# Designing a minibinder against Hymenobacter TonB

The target is the energy transducer TonB from Hymenobacter, possibly just one domain of the full protein. In Gram-negative bacteria, TonB passes energy from the inner membrane to transporters in the outer membrane. The site consists mainly of beta strands, with a helix along one side, and it offers both hydrophobic and charged side chains.

Target sequence: MPVYKDGGGEGLMRFIAANTRYPAGHHESGKVFISFVITETGKVTAVYLQRGLGKPFDEEAVRVVKLLGDFTPYVERGIPSKISYTVPVFFPPKRK

The starting design is a helical minibinder of 81 residues: ESLAKSAKKFMAEAYAKADEKETKKQSKKFVEKNPNASVDELIREVEKVVRNMIYPSKKEKKEGLRVLKIAKKELRKLKNQ

The predicted pose of the binder on its target:
């Protein structure tokens, strides 16, 4: 399975929480689900909204996921392959 | 909409609230959107979604797996009539 190069799953969630900004003037809480593709070379692409909380939250979640660095490639039976993942982005961000 | 896409939407909606009532509601919608899919096809696709979900902690993973268990039971019930 692919591994986020900057600290694995724990590092990934830490990066997202650290870089997510809570929209001013709002009080909503919940999860925004963002899907993305890891390429044959481990690059993050095709970032899209799977399920949102509303525009300012959805736009922020997409922005943060697009900032993710590389993963190790997914290798299936010796062949580098694309794989799709989904990540919940929390509002407010869960830090620790 | 493909079965895989439908399954992603189903599980995102169910996991967002992570409660039994919402999961059962979303299971009914998932079956209705995919009337020609077998129960095995439905379950295989939702299991794939959970496998490819990134969880921030062991607690969140347990919650996602609990939602999956409820979903599978409800899908079997709905297709078994």
């Amino acid at each position: 399975m692919p591994v986020y190069k900057d600290g694995g799953g724990e590092g990934l969630m830490r990066f997202i929480a650290a870089n997510t900004r809570y929209p001013a003037g709002h009080h909503e809480s919940g999860k925004v689900f963002i899907s993305f593709v890891i390429t044959e070379t481990g690059k993050v692409t095709a970032v899209y909204l799977q399920r949102g909380l509303g525009k300012p939250f959805d736009e922020e979640a997409v922005r943060v996921v697009k900032l993710l660095g590389d993963f190790t490639p997914y290798v299936e039976r010796g062949i580098p392959s694309k794989i799709s993942y989904t990540v919940p982005v929390f509002f407010p961000p869960k830090r620790k | 909409e493909s079965l895989a896409k439908s399954a992603k939407k189903f599980m995102a909606e169910a996991y967002a609230k992570a409660d039994e009532k919402e999961t059962k509601k979303q299971s009914k919608k998932f079956v209705e959107k995919n009337p020609n899919a077998s129960v095995d096809e439905l379950i295989r696709e939702v299991e794939k979604v959970v496998r490819n979900m990134i969880y921030p902690s062991k607690k969140e993973k347990k919650e996602g797996l609990r939602v999956l268990k409820i979903a599978k039971k409800e899908l079997r019930k709905l297709k078994n009539q």

Nothing here has been measured: all structures and all effects on binding are a model's predictions.

At the start, the binder's first helix lies across the target's Phe33 and Arg51. The end of its third helix and the following loop run along the target strand that contains Thr86, and its fourth helix sits near the target's Phe90 and Lys94. Each candidate makes a replacement in the running best, initially the starting design, and is compared with it.

## 1. A16P

Replacing Ala16 with proline in the binder's first helix makes predicted affinity much lower. Ala16 rests against the target's Arg51, whereas the proline candidate cannot be placed on the target with confidence. Proline lacks the amide hydrogen used in helical hydrogen bonding, and its ring crowds the preceding turn. It probably distorts a part of the helix that lies directly on the target. The starting design remains the running best.

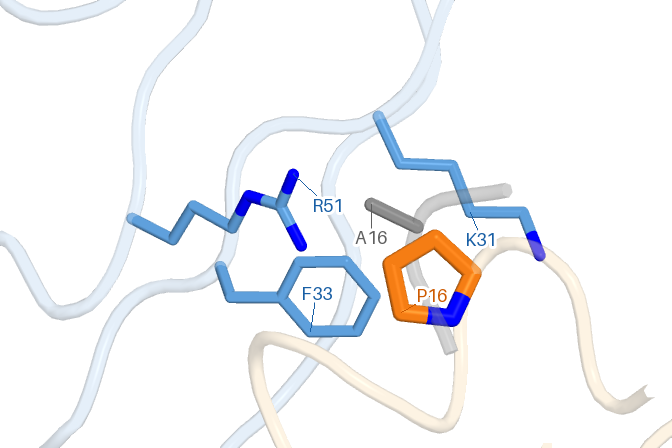
A16P with the target's Lys31, Phe33 and Arg51; in the close-ups the old side chain is gray, the new one orange and target residues blue. The close-ups each come from a single predicted structure, whose polar contacts are dashed; a bond that most other predictions lack is treated as absent in the text.

## 2. E60V

With valine in place of Glu60, in the binder's fourth helix, predicted affinity is lower. The glutamate lies against the target's Phe90 and forms a salt bridge with its Lys94. The valine candidate has no reliable bound arrangement, so its contacts cannot be compared. Valine is uncharged and cannot pair with a lysine, which is a likely cause, and its branched shape is also less comfortable in a helix. Glu60 stays.

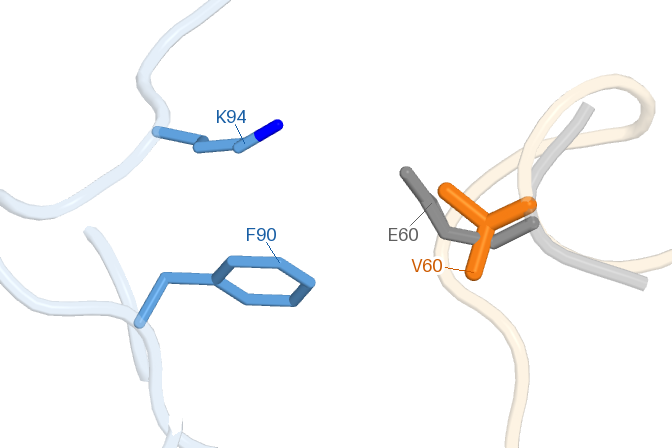
E60V beside the target's Phe90 and Lys94.

## 3. K9A

K9A, in the binder's first helix, leaves predicted affinity about the same. Lys9 takes part in a backbone hydrogen bond with the target's Gln50, while Ala9 only grazes that residue. The lysine's length and charge seem to add little here, and alanine's ease in forming helices may offset any small loss. With no gain, the replacement is not carried forward.

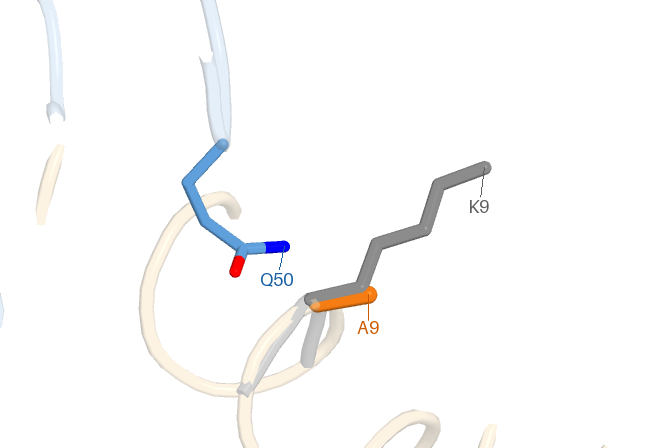
K9A next to the target's Gln50.

## 4. I54M

Predicted affinity is essentially unchanged when Ile54, in the loop after the binder's third helix, becomes methionine. The isoleucine sits in a hydrophobic pocket formed by the target's Leu12, Phe36, Tyr85 and Val87. Its backbone hydrogen-bonds to the backbone of the target's Thr86, much as neighboring beta strands do.

Methionine preserves all of this and also reaches the target's Phe71. The extra reach brings no net benefit, perhaps because a flexible side chain gives up more freedom when it is buried. The running best keeps Ile54.

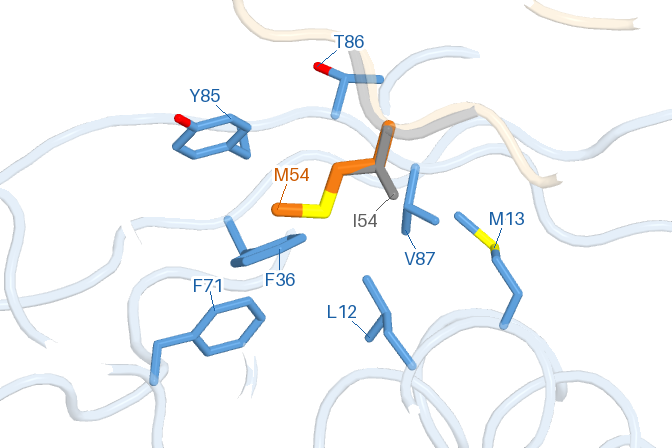
I54M among the target's Leu12, Met13, Phe36, Phe71, Tyr85, Thr86 and Val87.

## 5. E60K

Reversing the charge at binder position 60 with E60K gives a far lower predicted affinity. Where the glutamate pairs with the target's Lys94 and touches Phe90, the lysine candidate finds no dependable position on the target. A positive side chain would both remove the salt bridge and face a like charge. That repulsion could explain why the drop is larger than with neutral valine. The candidate is set aside.

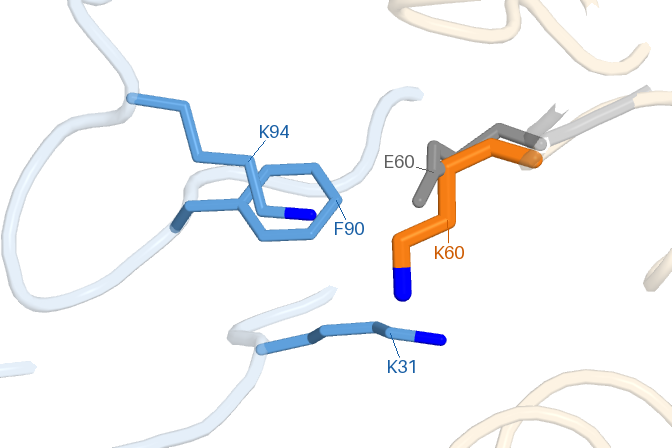
E60K laid onto the earlier design's pose, with the target's Lys31, Phe90 and Lys94.

## 6. I54V

Shortening the binder's Ile54 to valine lowers predicted affinity. The isoleucine's contacts with the target's Leu12, Phe36, Tyr85 and Val87 have no trustworthy counterpart, because the model is unsure how this candidate binds. Valine is hydrophobic and well suited to an extended backbone, but it is one carbon smaller. Since the longer methionine is tolerated, the likely problem is an underfilled pocket. The starting design is still the running best.

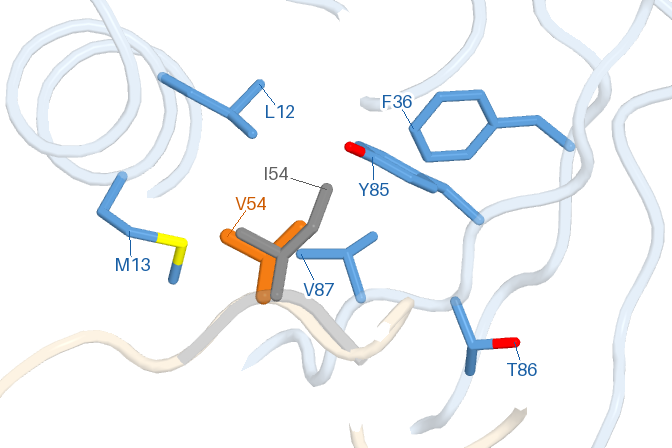
I54V with the target's Leu12, Met13, Phe36, Tyr85, Thr86 and Val87.

## 7. P56Q

Glutamine in place of Pro56, further along the same binder loop, raises predicted affinity. The proline lies against the target's Met13 and Phe90. Gln56 keeps those contacts and adds a hydrogen bond to the backbone of the target's Pro88. Nearby, the binder's Met53 now touches Pro88 as well.

Glutamine can pack with its methylene groups and also donate a hydrogen bond, which proline cannot do. This combination, possibly helped by a less constrained loop, is a plausible source of the gain. The P56Q candidate becomes the running best.

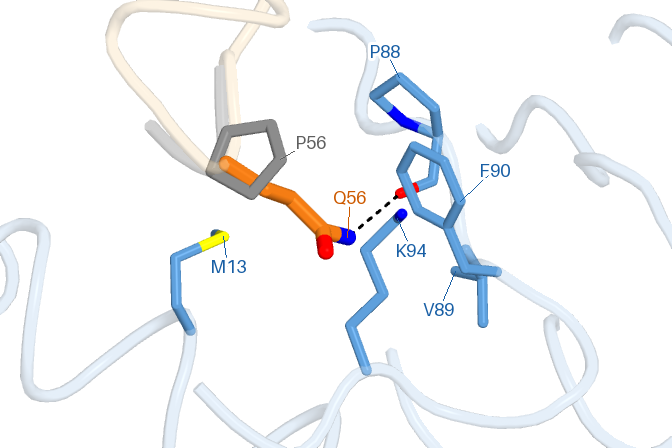
P56Q near the target's Met13, Pro88, Val89, Phe90 and Lys94.

## 8. K5E

Predicted affinity is higher with K5E, near the beginning of the binder's first helix. Lys5 has no lasting contact with the target. Glu5 hydrogen-bonds to the target's Tyr48 and Gln50 and also rests against the tyrosine. Elsewhere, the binder's Asn52 gains a hydrogen bond to the backbone of the target's Ser84.

A carboxylate can accept hydrogen bonds from both a tyrosine hydroxyl and a glutamine amide, so the replacement appears to secure this end of the helix. It is kept, and the running best is now K5E/P56Q.

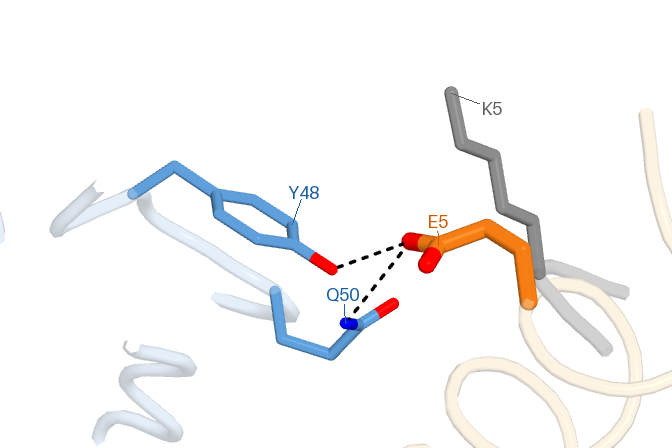
K5E facing the target's Tyr48 and Gln50.

## 9. A16V

A16V enlarges a small side chain in the binder's first helix, and predicted affinity is lower. In the running best, Ala16 touches the target's Phe33 and Arg51, but Val16 retains only Arg51. Other contacts go too: the binder's Glu5 loses its packing against Tyr48 and its hydrogen bond to Gln50, and the binder's Met53 leaves Pro88.

These scattered losses suggest that the bulkier residue shifts the binder on the target. Together with the proline result, they point to a position that suits a small, helix-favoring residue. Ala16 is retained.

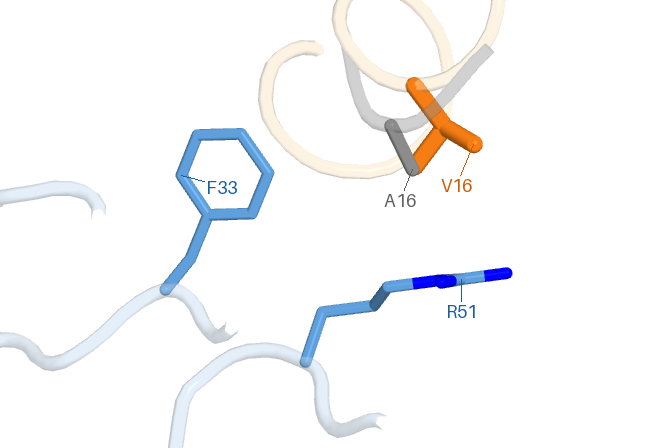
A16V against the target's Phe33 and Arg51.

## 10. E60D

Exchanging the binder's Glu60 for aspartate makes little difference to predicted affinity. The shorter side chain no longer lies against the target's Phe90, but it still forms the salt bridge with Lys94. Set beside the valine and lysine results, this suggests that the negative charge matters more than contact with the aromatic ring. The running best is unchanged.

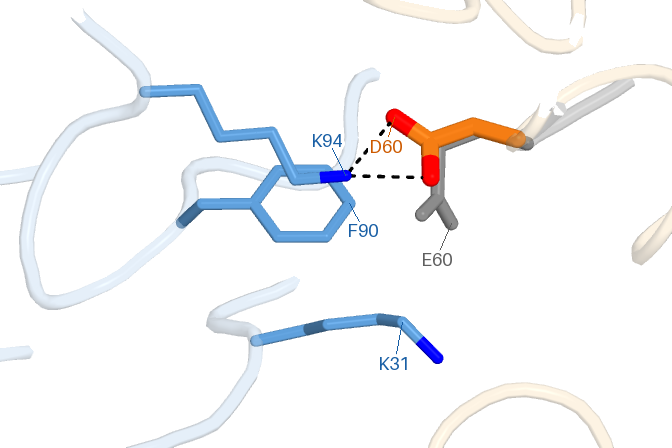
E60D with the target's Lys31, Phe90 and Lys94.

## 11. E60L

Leucine at binder position 60 results in lower predicted affinity. Like the glutamate, it packs against the target's Phe90, but it cannot pair with Lys94. A new backbone hydrogen bond between the binder's Ala16 and the target's Lys31 does not make up the difference.

This candidate complements the aspartate one: keeping the salt bridge without the packing is tolerated, while keeping the packing without the salt bridge is not. Leucine forms helices readily, so the missing charge is the simplest explanation. Glu60 stays in the running best.

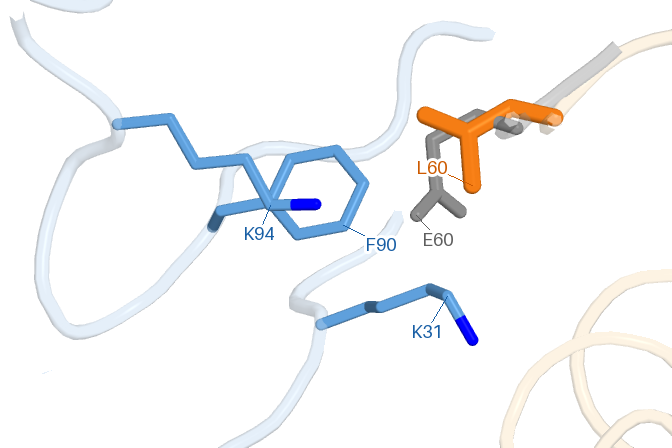
E60L with the target's Lys31, Phe90 and Lys94.

## 12. I54L

Changing Ile54 to its isomer leucine, in the binder's loop, gives a higher predicted affinity. Leucine touches the same target residues, Leu12, Phe36, Tyr85 and Val87, and keeps the backbone hydrogen bond with Thr86. The contacts alone therefore do not explain the gain. Leucine branches one carbon further from the backbone, which may let the same volume fit the pocket more comfortably. The running best becomes K5E/I54L/P56Q.

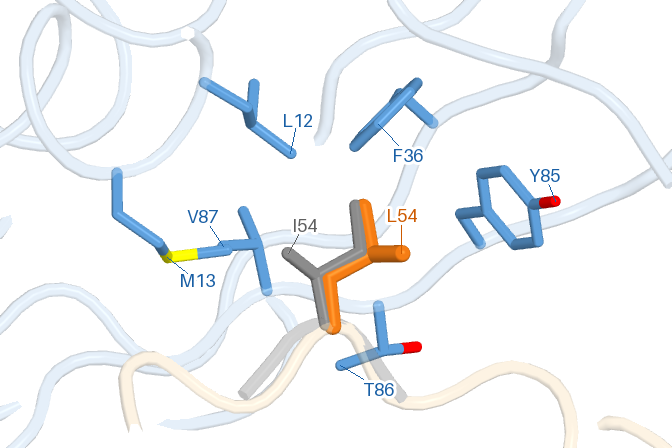
I54L among the target's Leu12, Met13, Phe36, Tyr85, Thr86 and Val87.

## 13. E5L

Predicted affinity falls when the binder's Glu5 is replaced by leucine. The glutamate hydrogen-bonds to the target's Tyr48 and Gln50 and packs against the tyrosine, whereas leucine hardly reaches either. A hydrophobic side chain might seem a natural partner for an aromatic ring, but this spot appears to reward a hydrogen-bond acceptor, which neither leucine nor the original lysine side chain supplies. Glu5 is kept.

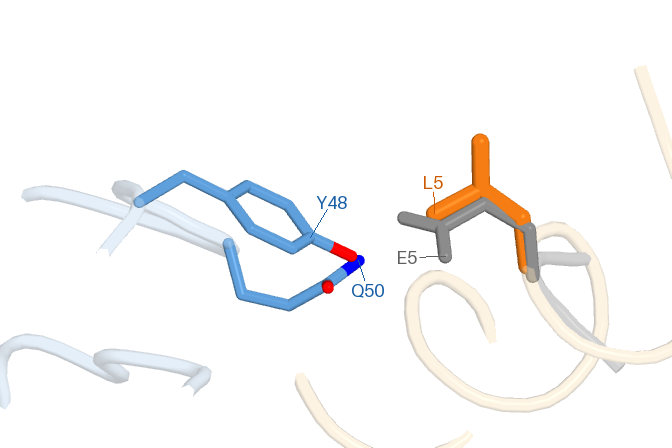
E5L beside the target's Tyr48 and Gln50.

## 14. E13G

E13G removes a side chain from the binder's first helix, and predicted affinity is much lower. Glu13 lies along the target's Arg51 and forms a salt bridge with it. With glycine, no convincing complex emerges. The replacement takes away both charge and packing, and glycine also tends to destabilize helices, so this candidate cannot separate those causes. It is not carried forward.

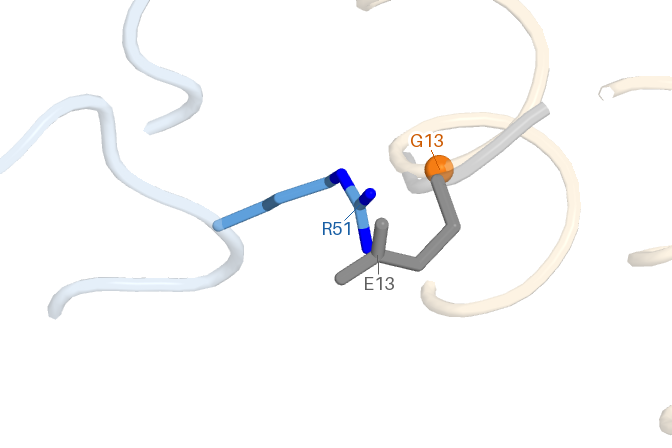
E13G next to the target's Arg51.

## 15. L54W

Putting tryptophan in place of the binder's Leu54 sharply lowers predicted affinity. Trp54 still touches the target's Leu12, Tyr85 and Val87 and keeps the backbone hydrogen bond with Thr86, but it loses Phe36. Packing is also lost between the binder's Glu5 and Tyr48, its Ala16 and Phe33, and its Met53 and Pro88.

The broad, rigid ring is probably too large to settle into the pocket, and seems to disturb the fit across the interface. The running best keeps Leu54.

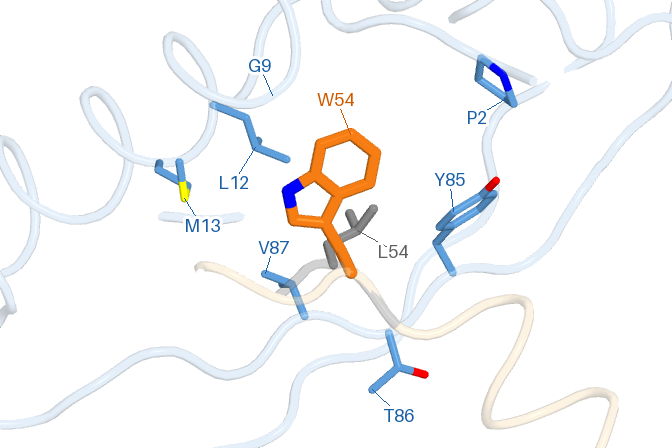
L54W with the target's Pro2, Gly9, Leu12, Met13, Tyr85, Thr86 and Val87.

## 16. Q56W

Predicted affinity is far lower with tryptophan replacing Gln56 in the binder's loop. The glutamine packs against the target's Met13 and Phe90 and hydrogen-bonds to the backbone of Pro88. Trp56 keeps Met13 but otherwise lies against the target's Ala17 and Lys94, giving up Phe90 and the hydrogen bond. The binder's Ala16 also loses contact with the target's Phe33.

The ring apparently cannot occupy the space that proline and glutamine use, and its new contacts do not compensate. Gln56 stays.

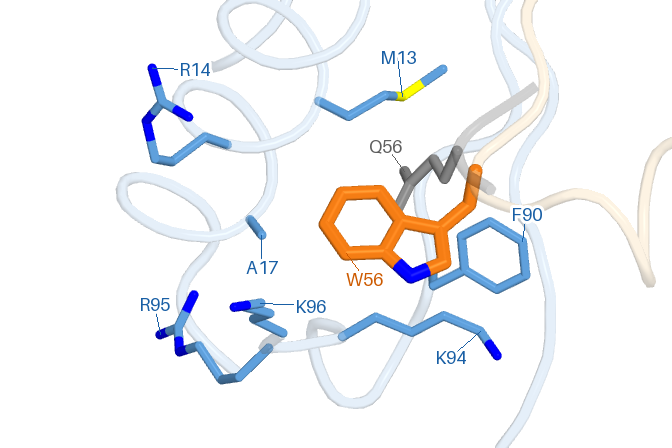
Q56W with the target's Met13, Arg14, Ala17, Phe90, Lys94, Arg95 and Lys96.

## 17. L54P

With proline at binder position 54, predicted affinity drops steeply. Leu54 fills the hydrophobic pocket and pairs its backbone with the target's Thr86, while the proline candidate has no well-defined binding mode. Proline is probably too short to fill the pocket. It also lacks an amide hydrogen and restricts the backbone, either of which could disrupt the strand-like pairing. The running best is unchanged.

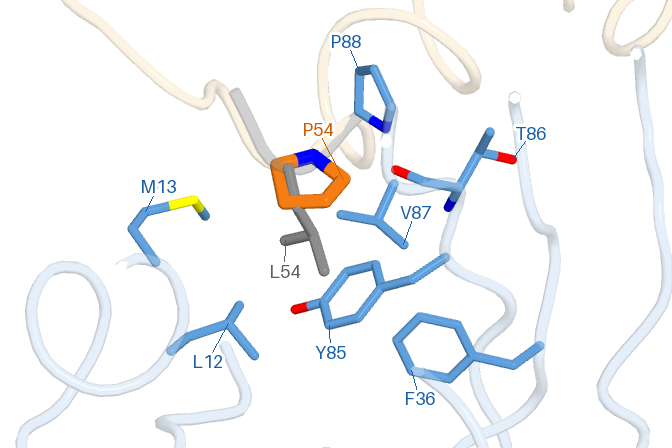
L54P laid onto the earlier design's pose, with the target's Leu12, Met13, Phe36, Tyr85, Thr86, Val87 and Pro88.

## 18. Y55F

Y55F removes the hydroxyl from a tyrosine in the binder's loop, and predicted affinity is higher. Both tyrosine and phenylalanine only brush the target's Met13, so direct contacts do not account for the result. The effect may lie within the binder, for example in how the ring supports the loop between Leu54 and Gln56, but that is conjecture. The replacement joins the running best.

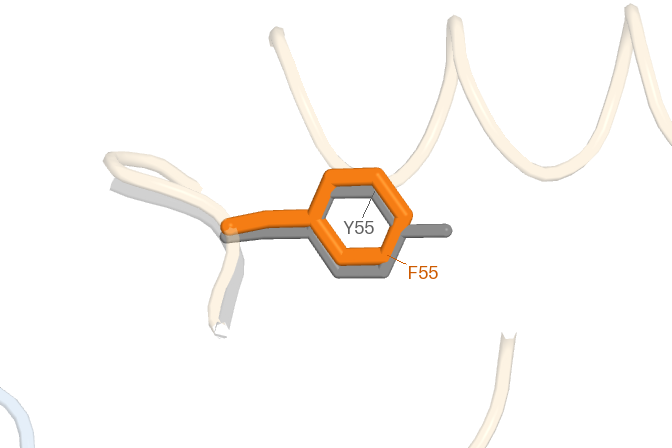
Y55F, with no target residue close enough to be drawn.

## The final design

The best design overall is K5E/I54L/Y55F/P56Q. Its predicted affinity is much higher than that of the starting design, and its interface is modelled with confidence.

Final sequence: ESLAESAKKFMAEAYAKADEKETKKQSKKFVEKNPNASVDELIREVEKVVRNMLFQSKKEKKEGLRVLKIAKKELRKLKNQ

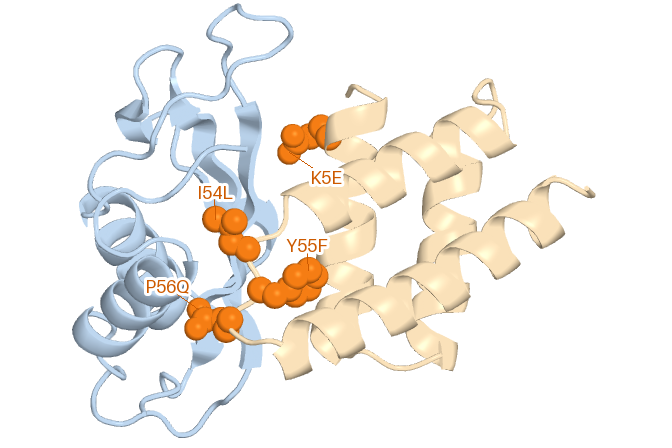
The whole final complex, with the target in pale blue, the binder in pale orange and the side chains that differ from the start as orange spheres.

## What this target wants from a binder

The predictions favor a loop that runs along the target's Thr86 strand, pairing with it through the backbones of binder residues 52 and 54. Position 54 needs a medium-sized hydrophobic side chain for the pocket of Leu12, Phe36, Tyr85 and Val87. Leucine does best, with isoleucine and methionine behind it. At binder position 56, glutamine combines packing against the target's Met13 and Phe90 with a hydrogen bond to the Pro88 backbone. Phenylalanine is preferred to tyrosine at 55, for reasons that remain unclear.

Around this loop, the predictions favor acidic binder residues: Glu5 for the target's Tyr48 and Gln50, Glu13 for Arg51, and glutamate or aspartate at 60 for Lys94. The binder's first helix lies close against the target's Phe33 and Arg51, and alanine suits position 16 there. Position 9 tolerates either lysine or alanine.

The replacements predicted to weaken binding, and so to be avoided, are proline or valine at 16 and 54, tryptophan at 54 and 56, glycine at 13, leucine in place of Glu5, and a hydrophobic or, above all, positive side chain at 60.